# Antibody variants against a DUF739 family protein

## The starting design and how it sat

The starting design was an antibody Fv modelled against a DUF739 family protein from Eubacteriales. All structures and binding outcomes here were computed, and none was measured. Residues are numbered sequentially along each chain, without an antibody numbering scheme.

Target: MSNEICFNYDKLKGKIKEKCDTHSNFAKQMGWSTTTMTAKINNSSDFSQSEIFKAVDILGLNTADISTYFFTPKV

Starting design: VH: QVQLVQSGAEVKKPGSSVKVSCKASGGTSNEFFLSWVRQAPGQGLEYLGEVFLEFGKANYNKKFKGRVTITADKSTSTAYMELSSLRSEDTAVYYCARMNYLFPLPGKSRDYWGQGTMVTVSS VL: DVVMTQSPLSLPVTLGQPASISCRSSQSLVNRLGNNFLNWFQQRPGQSPRRLIYKGSDRSSGVPDRFSGSGSGTDFTLKISRVEAEDVGVYYCMQVLESPPTFGQGTKLEIK

This is the structural model for those sequences.
Amino acid sequence: MSNEICFNYDKLKGKIKEKCDTHSNFAKQMGWSTTTMTAKINNSSDFSQSEIFKAVDILGLNTADISTYFFTPKV
Amino acid sequence: QVQLVQSGAEVKKPGSSVKVSCKASGGTSNEFFLSWVRQAPGQGLEYLGEVFLEFGKANYNKKFKGRVTITADKSTSTAYMELSSLRSEDTAVYYCARMNYLFPLPGKSRDYWGQGTMVTVSS
Amino acid sequence: DVVMTQSPLSLPVTLGQPASISCRSSQSLVNRLGNNFLNWFQQRPGQSPRRLIYKGSDRSSGVPDRFSGSGSGTDFTLKISRVEAEDVGVYYCMQVLESPPTFGQGTKLEIK
Repeated sequence: MSNEICFNYDKLKGKIKEKCDTHSNFAKQMGWSTTTMTAKINNSSDFSQSEIFKAVDILGLNTADISTYFFTPKV
Repeated sequence: QVQLVQSGAEVKKPGSSVKVSCKASGGTSNEFFLSWVRQAPGQGLEYLGEVFLEFGKANYNKKFKGRVTITADKSTSTAYMELSSLRSEDTAVYYCARMNYLFPLPGKSRDYWGQGTMVTVSS
Repeated sequence: DVVMTQSPLSLPVTLGQPASISCRSSQSLVNRLGNNFLNWFQQRPGQSPRRLIYKGSDRSSGVPDRFSGSGSGTDFTLKISRVEAEDVGVYYCMQVLESPPTFGQGTKLEIK
């Protein structure tokens, strides 16, 4: 855990607020429990390719932006 | 354009392991997923897992969890799939692929697939 | 896992005639925005697969317009309006909504 790459989700969280208003609403559209949502955002669980493309669709993201939203390393 | 080139055919005994490579060339970035899909002779397609090449973050089909390991070397733009405890049922062509599941690739490029790697498991 | 069921599994067709392939999923593949998480692939003999259709109905780059996809939710159809000799091969549907992504059994298209 401490030696694994962690990602900064600040931009993703901003887009979730803009499009879904709450993390809970986004989680519902993803088909996730609150526990799963928390694990994703806190780097306790990684996003799969299917999950990323579902999120891209729900949030209206461009696929060119995937690295920005899902794979920005923490400093 | 991106071209995916896989390592050569392998013949293995039951209980051993195989490691197949997939080199992505022709691109300027490693910021994409490579997926691994297999096809037993005369059978359909089956997803094994995937890796985000830049960071080596892998996801697996839970059916193969514990037997499959997918890794990446971003310095060579190469993904690896290792399948352990081989059985005769693992005899298949193993493909790597790049596509955006719900969208076209950038620049309206088609999906890319490696040429496939035949793995034969026989006693 | 989401089960994808294709029919028919074998499809002999006369050159120049239409062909139709059905794919049914064990759960809905449409999201609340109306997008279907369903791809179609073609695998010609001895070749790697290639994607024909994404989003249930959108043609991938370089795919001839004689290929079309339709349907929504659980029932999807791939149609070839006029079958050509190069269309011989196996066709697969693939759902990408749930992990793991899963494929149908395949439909082998042959010229009779």

Heavy-chain Phe33 sat against target Gln49, Ile52 and Phe71, while CDR-H2 covered the neighbouring target loops, including Ile5, Phe7 and Asp46. CDR-H3 lay along the target helix bearing Phe53. The light chain met the same helix at target Lys54 and Asp57.

Each variant was compared with the baseline, meaning the best design up to that point.

## The heavy-chain loops

The first variant was heavy-chain F33W/light-chain V96H. Phe33, in CDR-H1, had rested on target Gln49, Ile52 and Phe71, and Val96, in CDR-L3, had grazed target Ser50. The pair ranked far worse and yielded no reliable pose. Either larger ring may have crowded the interface, but their effects could not be separated.

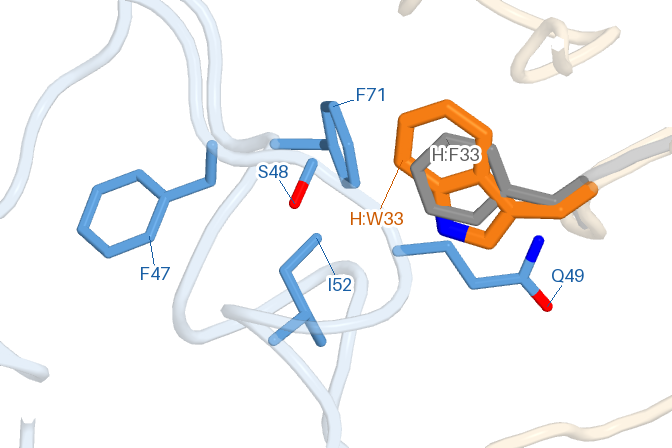
Heavy-chain F33W is overlaid on the baseline pose near target Gln49, Ile52 and Phe71, with the old side chain gray, the new one orange and target residues blue. Each close-up shows one of several predicted models, with close polar atoms joined by dashes; the discussion ignores those that don't recur across predictions.

Heavy-chain E31V replaced a CDR-H1 glutamate that lay against target Ser67 and hydrogen-bonded to it. Predicted binding was far weaker, and the antibody could not be placed with confidence. Valine's side chain cannot form hydrogen bonds, so the loss of that polar contact was a plausible cause.

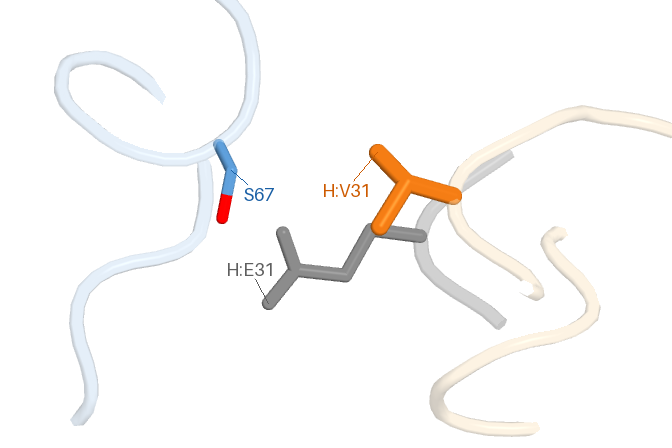
Heavy-chain E31V is shown beside target Ser67.

Heavy-chain F103T/L105E altered CDR-H3, where Phe103 had touched target Phe53, Val56, Asp57 and Thr63, and Leu105 had made no consistent contact. The variant ranked far better and became the baseline. Thr103 only brushed target Thr63, while Glu105 lay against target Asn62 and hydrogen-bonded to it. The gain could have come from the new polar contact, from removing a bulky ring beside charged target Asp57, or from both.

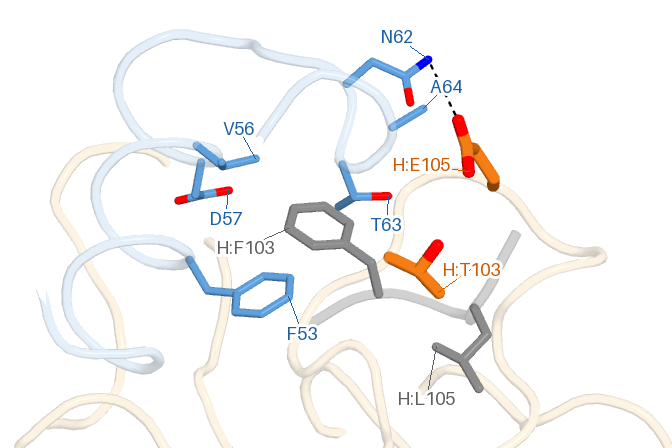
Heavy-chain F103T/L105E is shown with target Phe53, Val56, Asp57, Asn62 and Thr63.

Heavy-chain F33H/K57V changed the ring lying on target Gln49, Ile52 and Phe71, together with a CDR-H2 lysine. That lysine had formed a salt bridge with target Asp46, hydrogen-bonded to target Asn3 and the Ile5 backbone, and touched target Phe7. The combination was predicted to be very harmful and gave no dependable pose. Histidine is more polar than phenylalanine, and valine lacks lysine's reach and charge, so either could have been responsible.

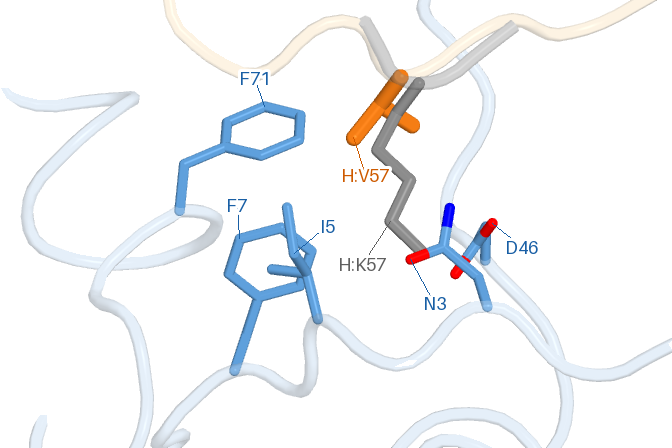
Heavy-chain K57V is overlaid on the baseline pose near target Asn3, Ile5, Phe7 and Asp46.

Heavy-chain F33T changed only the residue facing target Gln49, Ile52 and Phe71. It ranked far worse, leaving the structure of the complex uncertain. A small, polar threonine probably could not cover this largely hydrophobic patch.

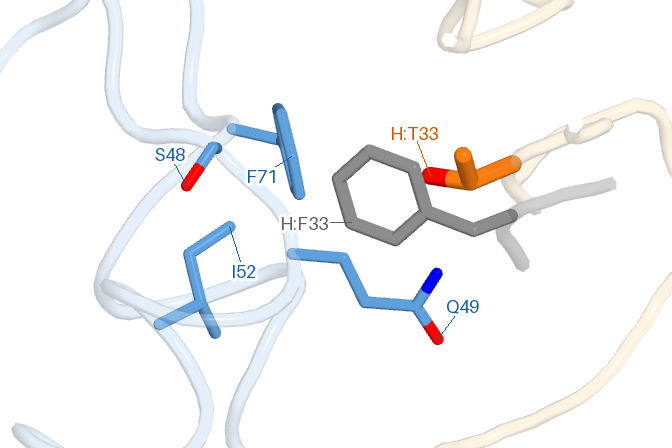
Heavy-chain F33T is shown with target Gln49, Ile52 and Phe71.

## CDR-L1 and the target helix

Light-chain N31L replaced an asparagine that hydrogen-bonded to target Asp57. Predicted binding was stronger, and the mutation was carried forward. Leu31 settled against target Lys54 and Asp57, suggesting that nonpolar contact with the carbon portions of these side chains outweighed the hydrogen bond. The gain came even though heavy-chain Ser35 and Glu50 lost hydrogen bonds to the target Gln49 side chain, and heavy-chain Leu102 lost contact with target Asp57.

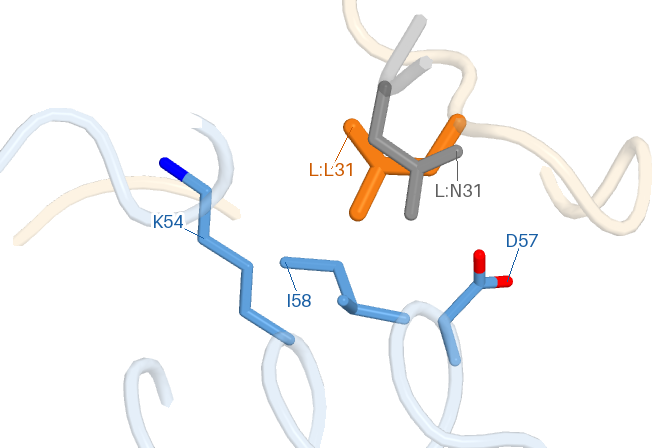
Light-chain N31L is shown with target Lys54, Asp57 and Ile58.

## Around target Gln49 and Phe53

Heavy-chain F33V put a small hydrophobic residue in place of the ring on target Gln49, Ile52 and Phe71. The mutation was expected to hurt. Val33 kept only a faint contact with target Gln49. Heavy-chain Phe52 gained contacts with target Ser48 and Gln49, and heavy-chain Asn59 bonded to the target Phe47 backbone, but heavy-chain Phe55 lost target Pro73. Hydrophobicity without the ring's reach was apparently insufficient.

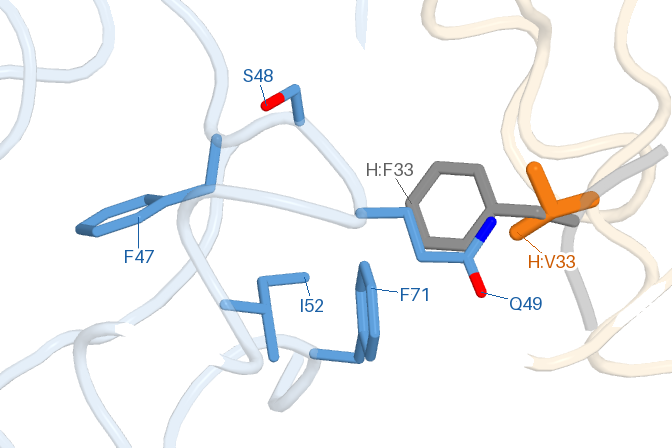
Heavy-chain F33V is shown with target Gln49, Ile52 and Phe71.

In heavy-chain E50R/N59L, both mutations fell in CDR-H2. Glu50 had hydrogen-bonded to the backbone of target Gln49, and Asn59 had touched target Ser48. Predicted binding was much weaker, and no trustworthy pose emerged. Arginine reverses the charge and cannot accept a hydrogen bond as glutamate does, which may have mattered, although the leucine could also have contributed.

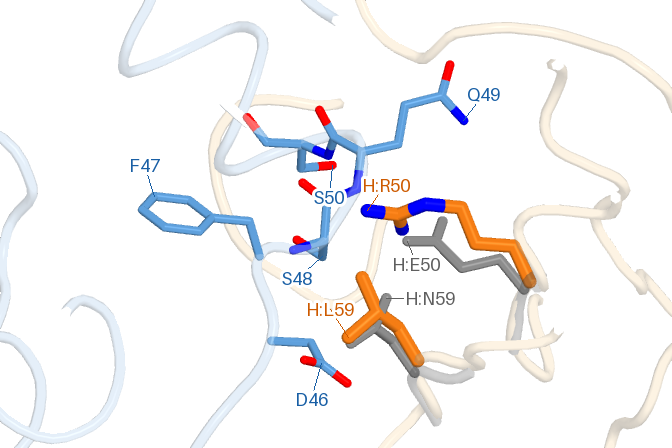
Heavy-chain E50R/N59L is overlaid on the baseline pose near target Phe47, Ser48 and Gln49.

Heavy-chain L102M/light-chain V96Y changed a CDR-H3 leucine resting on target Phe53 and a CDR-L3 valine whose backbone hydrogen-bonded to target Ser50. The variant ranked about the same and was not kept. Both contacts persisted, Met102 also reached target Gln49, and Tyr96 reached target Phe53. Heavy-chain Glu50 regained its bond to the target Gln49 side chain, while heavy-chain Tyr101 lost target Ser50. The added contacts seemed to bring no net benefit.

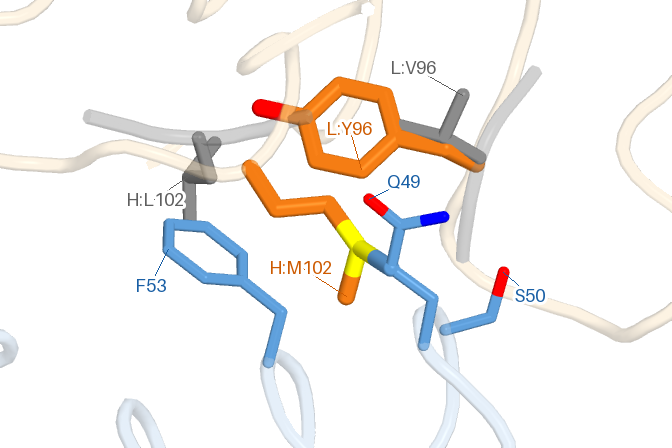
Heavy-chain L102M/light-chain V96Y is shown with target Gln49, Ser50 and Phe53.

## Around target Phe71 and Ser67

Heavy-chain F55M/L102Y replaced the CDR-H2 ring lying across target Ile5, Phe7, Phe71 and Pro73, along with the leucine on target Phe53. It ranked worse. Met55 lost target Phe71 but kept the other contacts, and Tyr102 still touched target Phe53. Poorer aromatic packing at position 55 was a reasonable explanation, though neither mutation was tried alone.

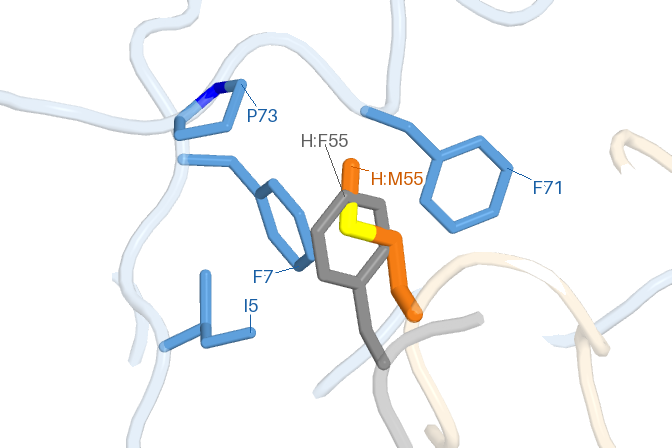
Heavy-chain F55M is shown with target Ile5, Phe7, Phe71 and Pro73.

Heavy-chain E31H exchanged the glutamate hydrogen-bonded to target Ser67 for histidine. It was predicted to be harmless but no improvement, so the baseline stood. His31 kept the hydrogen bond. Taken with E31V, this suggested that the position needed a hydrogen-bonding side chain more than a negative charge.

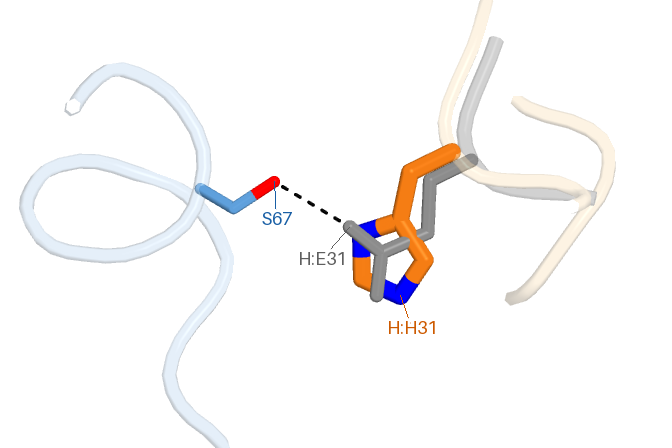
Heavy-chain E31H is shown beside target Ser67.

## The helix face from target Gln49 to Asp57

Light-chain L33S changed a CDR-L1 leucine that lay against target Asp57 and hydrogen-bonded to it through the backbone. The mutation was predicted to be helpful and joined the baseline. Ser33 hydrogen-bonded to target Asp57 through its side chain, and a small hydroxyl group probably suited the carboxylate better than leucine had. Heavy-chain Ser35 and Glu50 also regained their bonds to the target Gln49 side chain, which may have contributed.

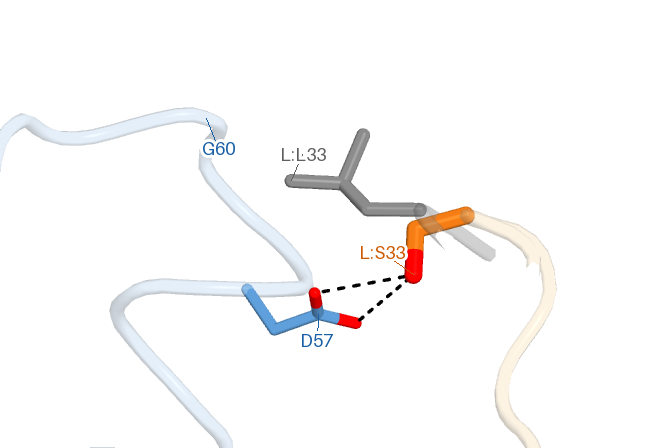
Light-chain L33S is shown with target Asp57 and Gly60.

Light-chain E98G removed the CDR-L3 side chain that formed a salt bridge with target Lys54. Predicted binding was essentially unchanged, and the baseline was retained. The Gly98 backbone hydrogen-bonded to target Ser50. At target Thr63, heavy-chain Asn100 gained a hydrogen bond and heavy-chain Glu105 lost contact. Either the salt bridge contributed little or the new bonds made up for it.

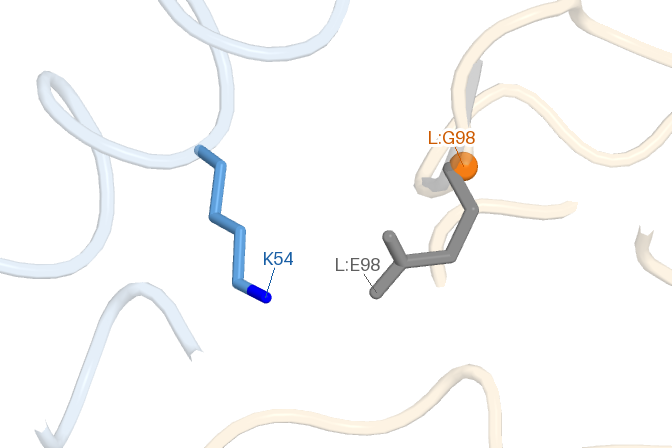
Light-chain E98G is shown beside target Lys54.

Light-chain V96I enlarged the residue whose backbone bonded to target Ser50. It ranked about level with the baseline and was not adopted. Ile96 kept that bond, which needs no particular side chain and may explain the tolerance. Heavy-chain Ser35, Asn100 and Tyr101 lost interactions with target Gln49, Phe53 and Ser50, respectively, at no evident cost.

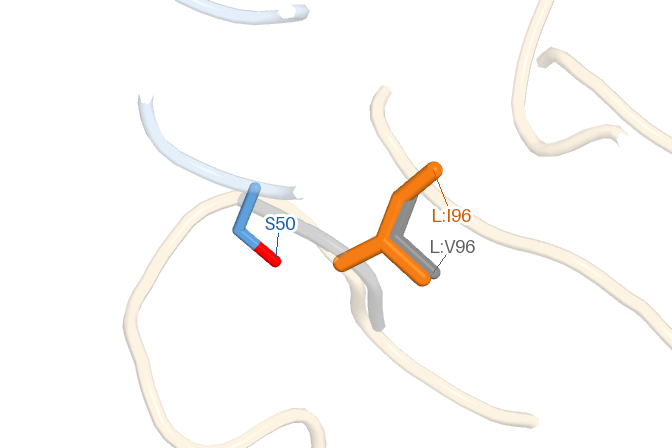
Light-chain V96I is shown beside target Ser50.

Heavy-chain Y101I replaced a CDR-H3 tyrosine lying on target Gln49, Ser50 and Phe53. It was expected neither to help nor to hurt, and the tyrosine stayed. Ile101 still touched target Gln49 and Phe53, while heavy-chain Glu105 lost target Thr63. An aliphatic side chain apparently covered enough of this surface.

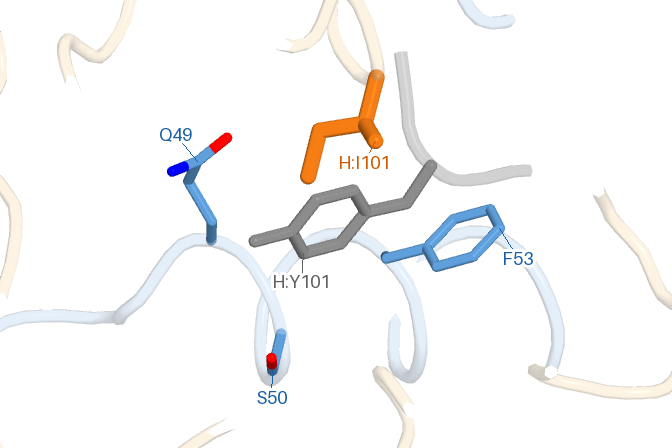
Heavy-chain Y101I is shown with target Gln49, Ser50 and Phe53.

Light-chain E98L put leucine in place of the glutamate paired with target Lys54. It was predicted to be neutral and was not carried forward. Leu98 only skimmed target Ser50 and Lys54. Target Thr63 again gained a bond to heavy-chain Asn100 and lost contact with heavy-chain Glu105. As with glycine, the salt bridge appeared dispensable.

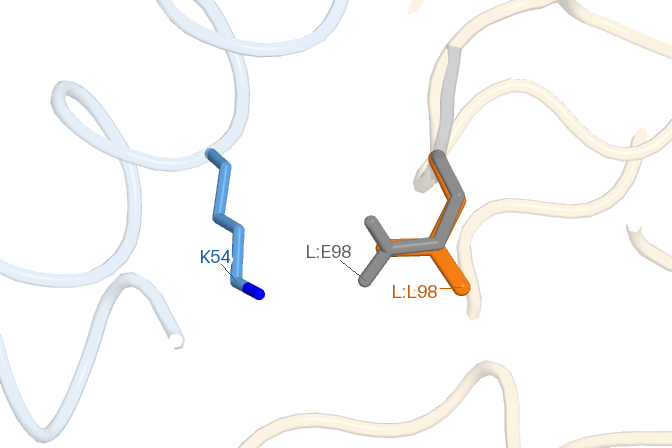
Light-chain E98L is shown beside target Lys54.

## The whole interface

The best design combined heavy-chain F103T/L105E with light-chain N31L/L33S. It ranked far better than the starting design, and its interface was predicted with confidence. In this model, heavy-chain Glu105 lay against target Thr63 instead of Asn62.

Final design: VH: QVQLVQSGAEVKKPGSSVKVSCKASGGTSNEFFLSWVRQAPGQGLEYLGEVFLEFGKANYNKKFKGRVTITADKSTSTAYMELSSLRSEDTAVYYCARMNYLTPEPGKSRDYWGQGTMVTVSS VL: DVVMTQSPLSLPVTLGQPASISCRSSQSLVLRSGNNFLNWFQQRPGQSPRRLIYKGSDRSSGVPDRFSGSGSGTDFTLKISRVEAEDVGVYYCMQVLESPPTFGQGTKLEIK

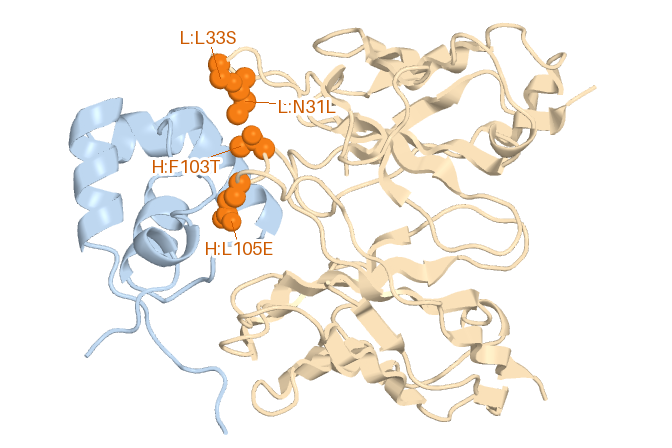
The final complex is shown with the target pale blue, the antibody pale orange and the side chains that differ from the start as orange spheres.

On the heavy chain, the predictions favored phenylalanine at position 33, covering target Gln49, Ile52 and Phe71, and a hydrogen-bonding residue at position 31 for target Ser67. They favored heavy-chain Thr103 and Glu105 as a pair. They also supported keeping heavy-chain Glu50, Phe55, Lys57 and Asn59, although these were only changed alongside other mutations. On the light chain, they favored leucine at position 31 against target Lys54 and Asp57, and a small hydrogen-bond donor at position 33 for target Asp57.

Heavy-chain position 101 and light-chain position 98 tolerated the substitutions tried, and light-chain position 96 accepted isoleucine. The clearest changes to avoid were shrinking heavy-chain Phe33 and putting a nonpolar residue such as valine at heavy-chain position 31.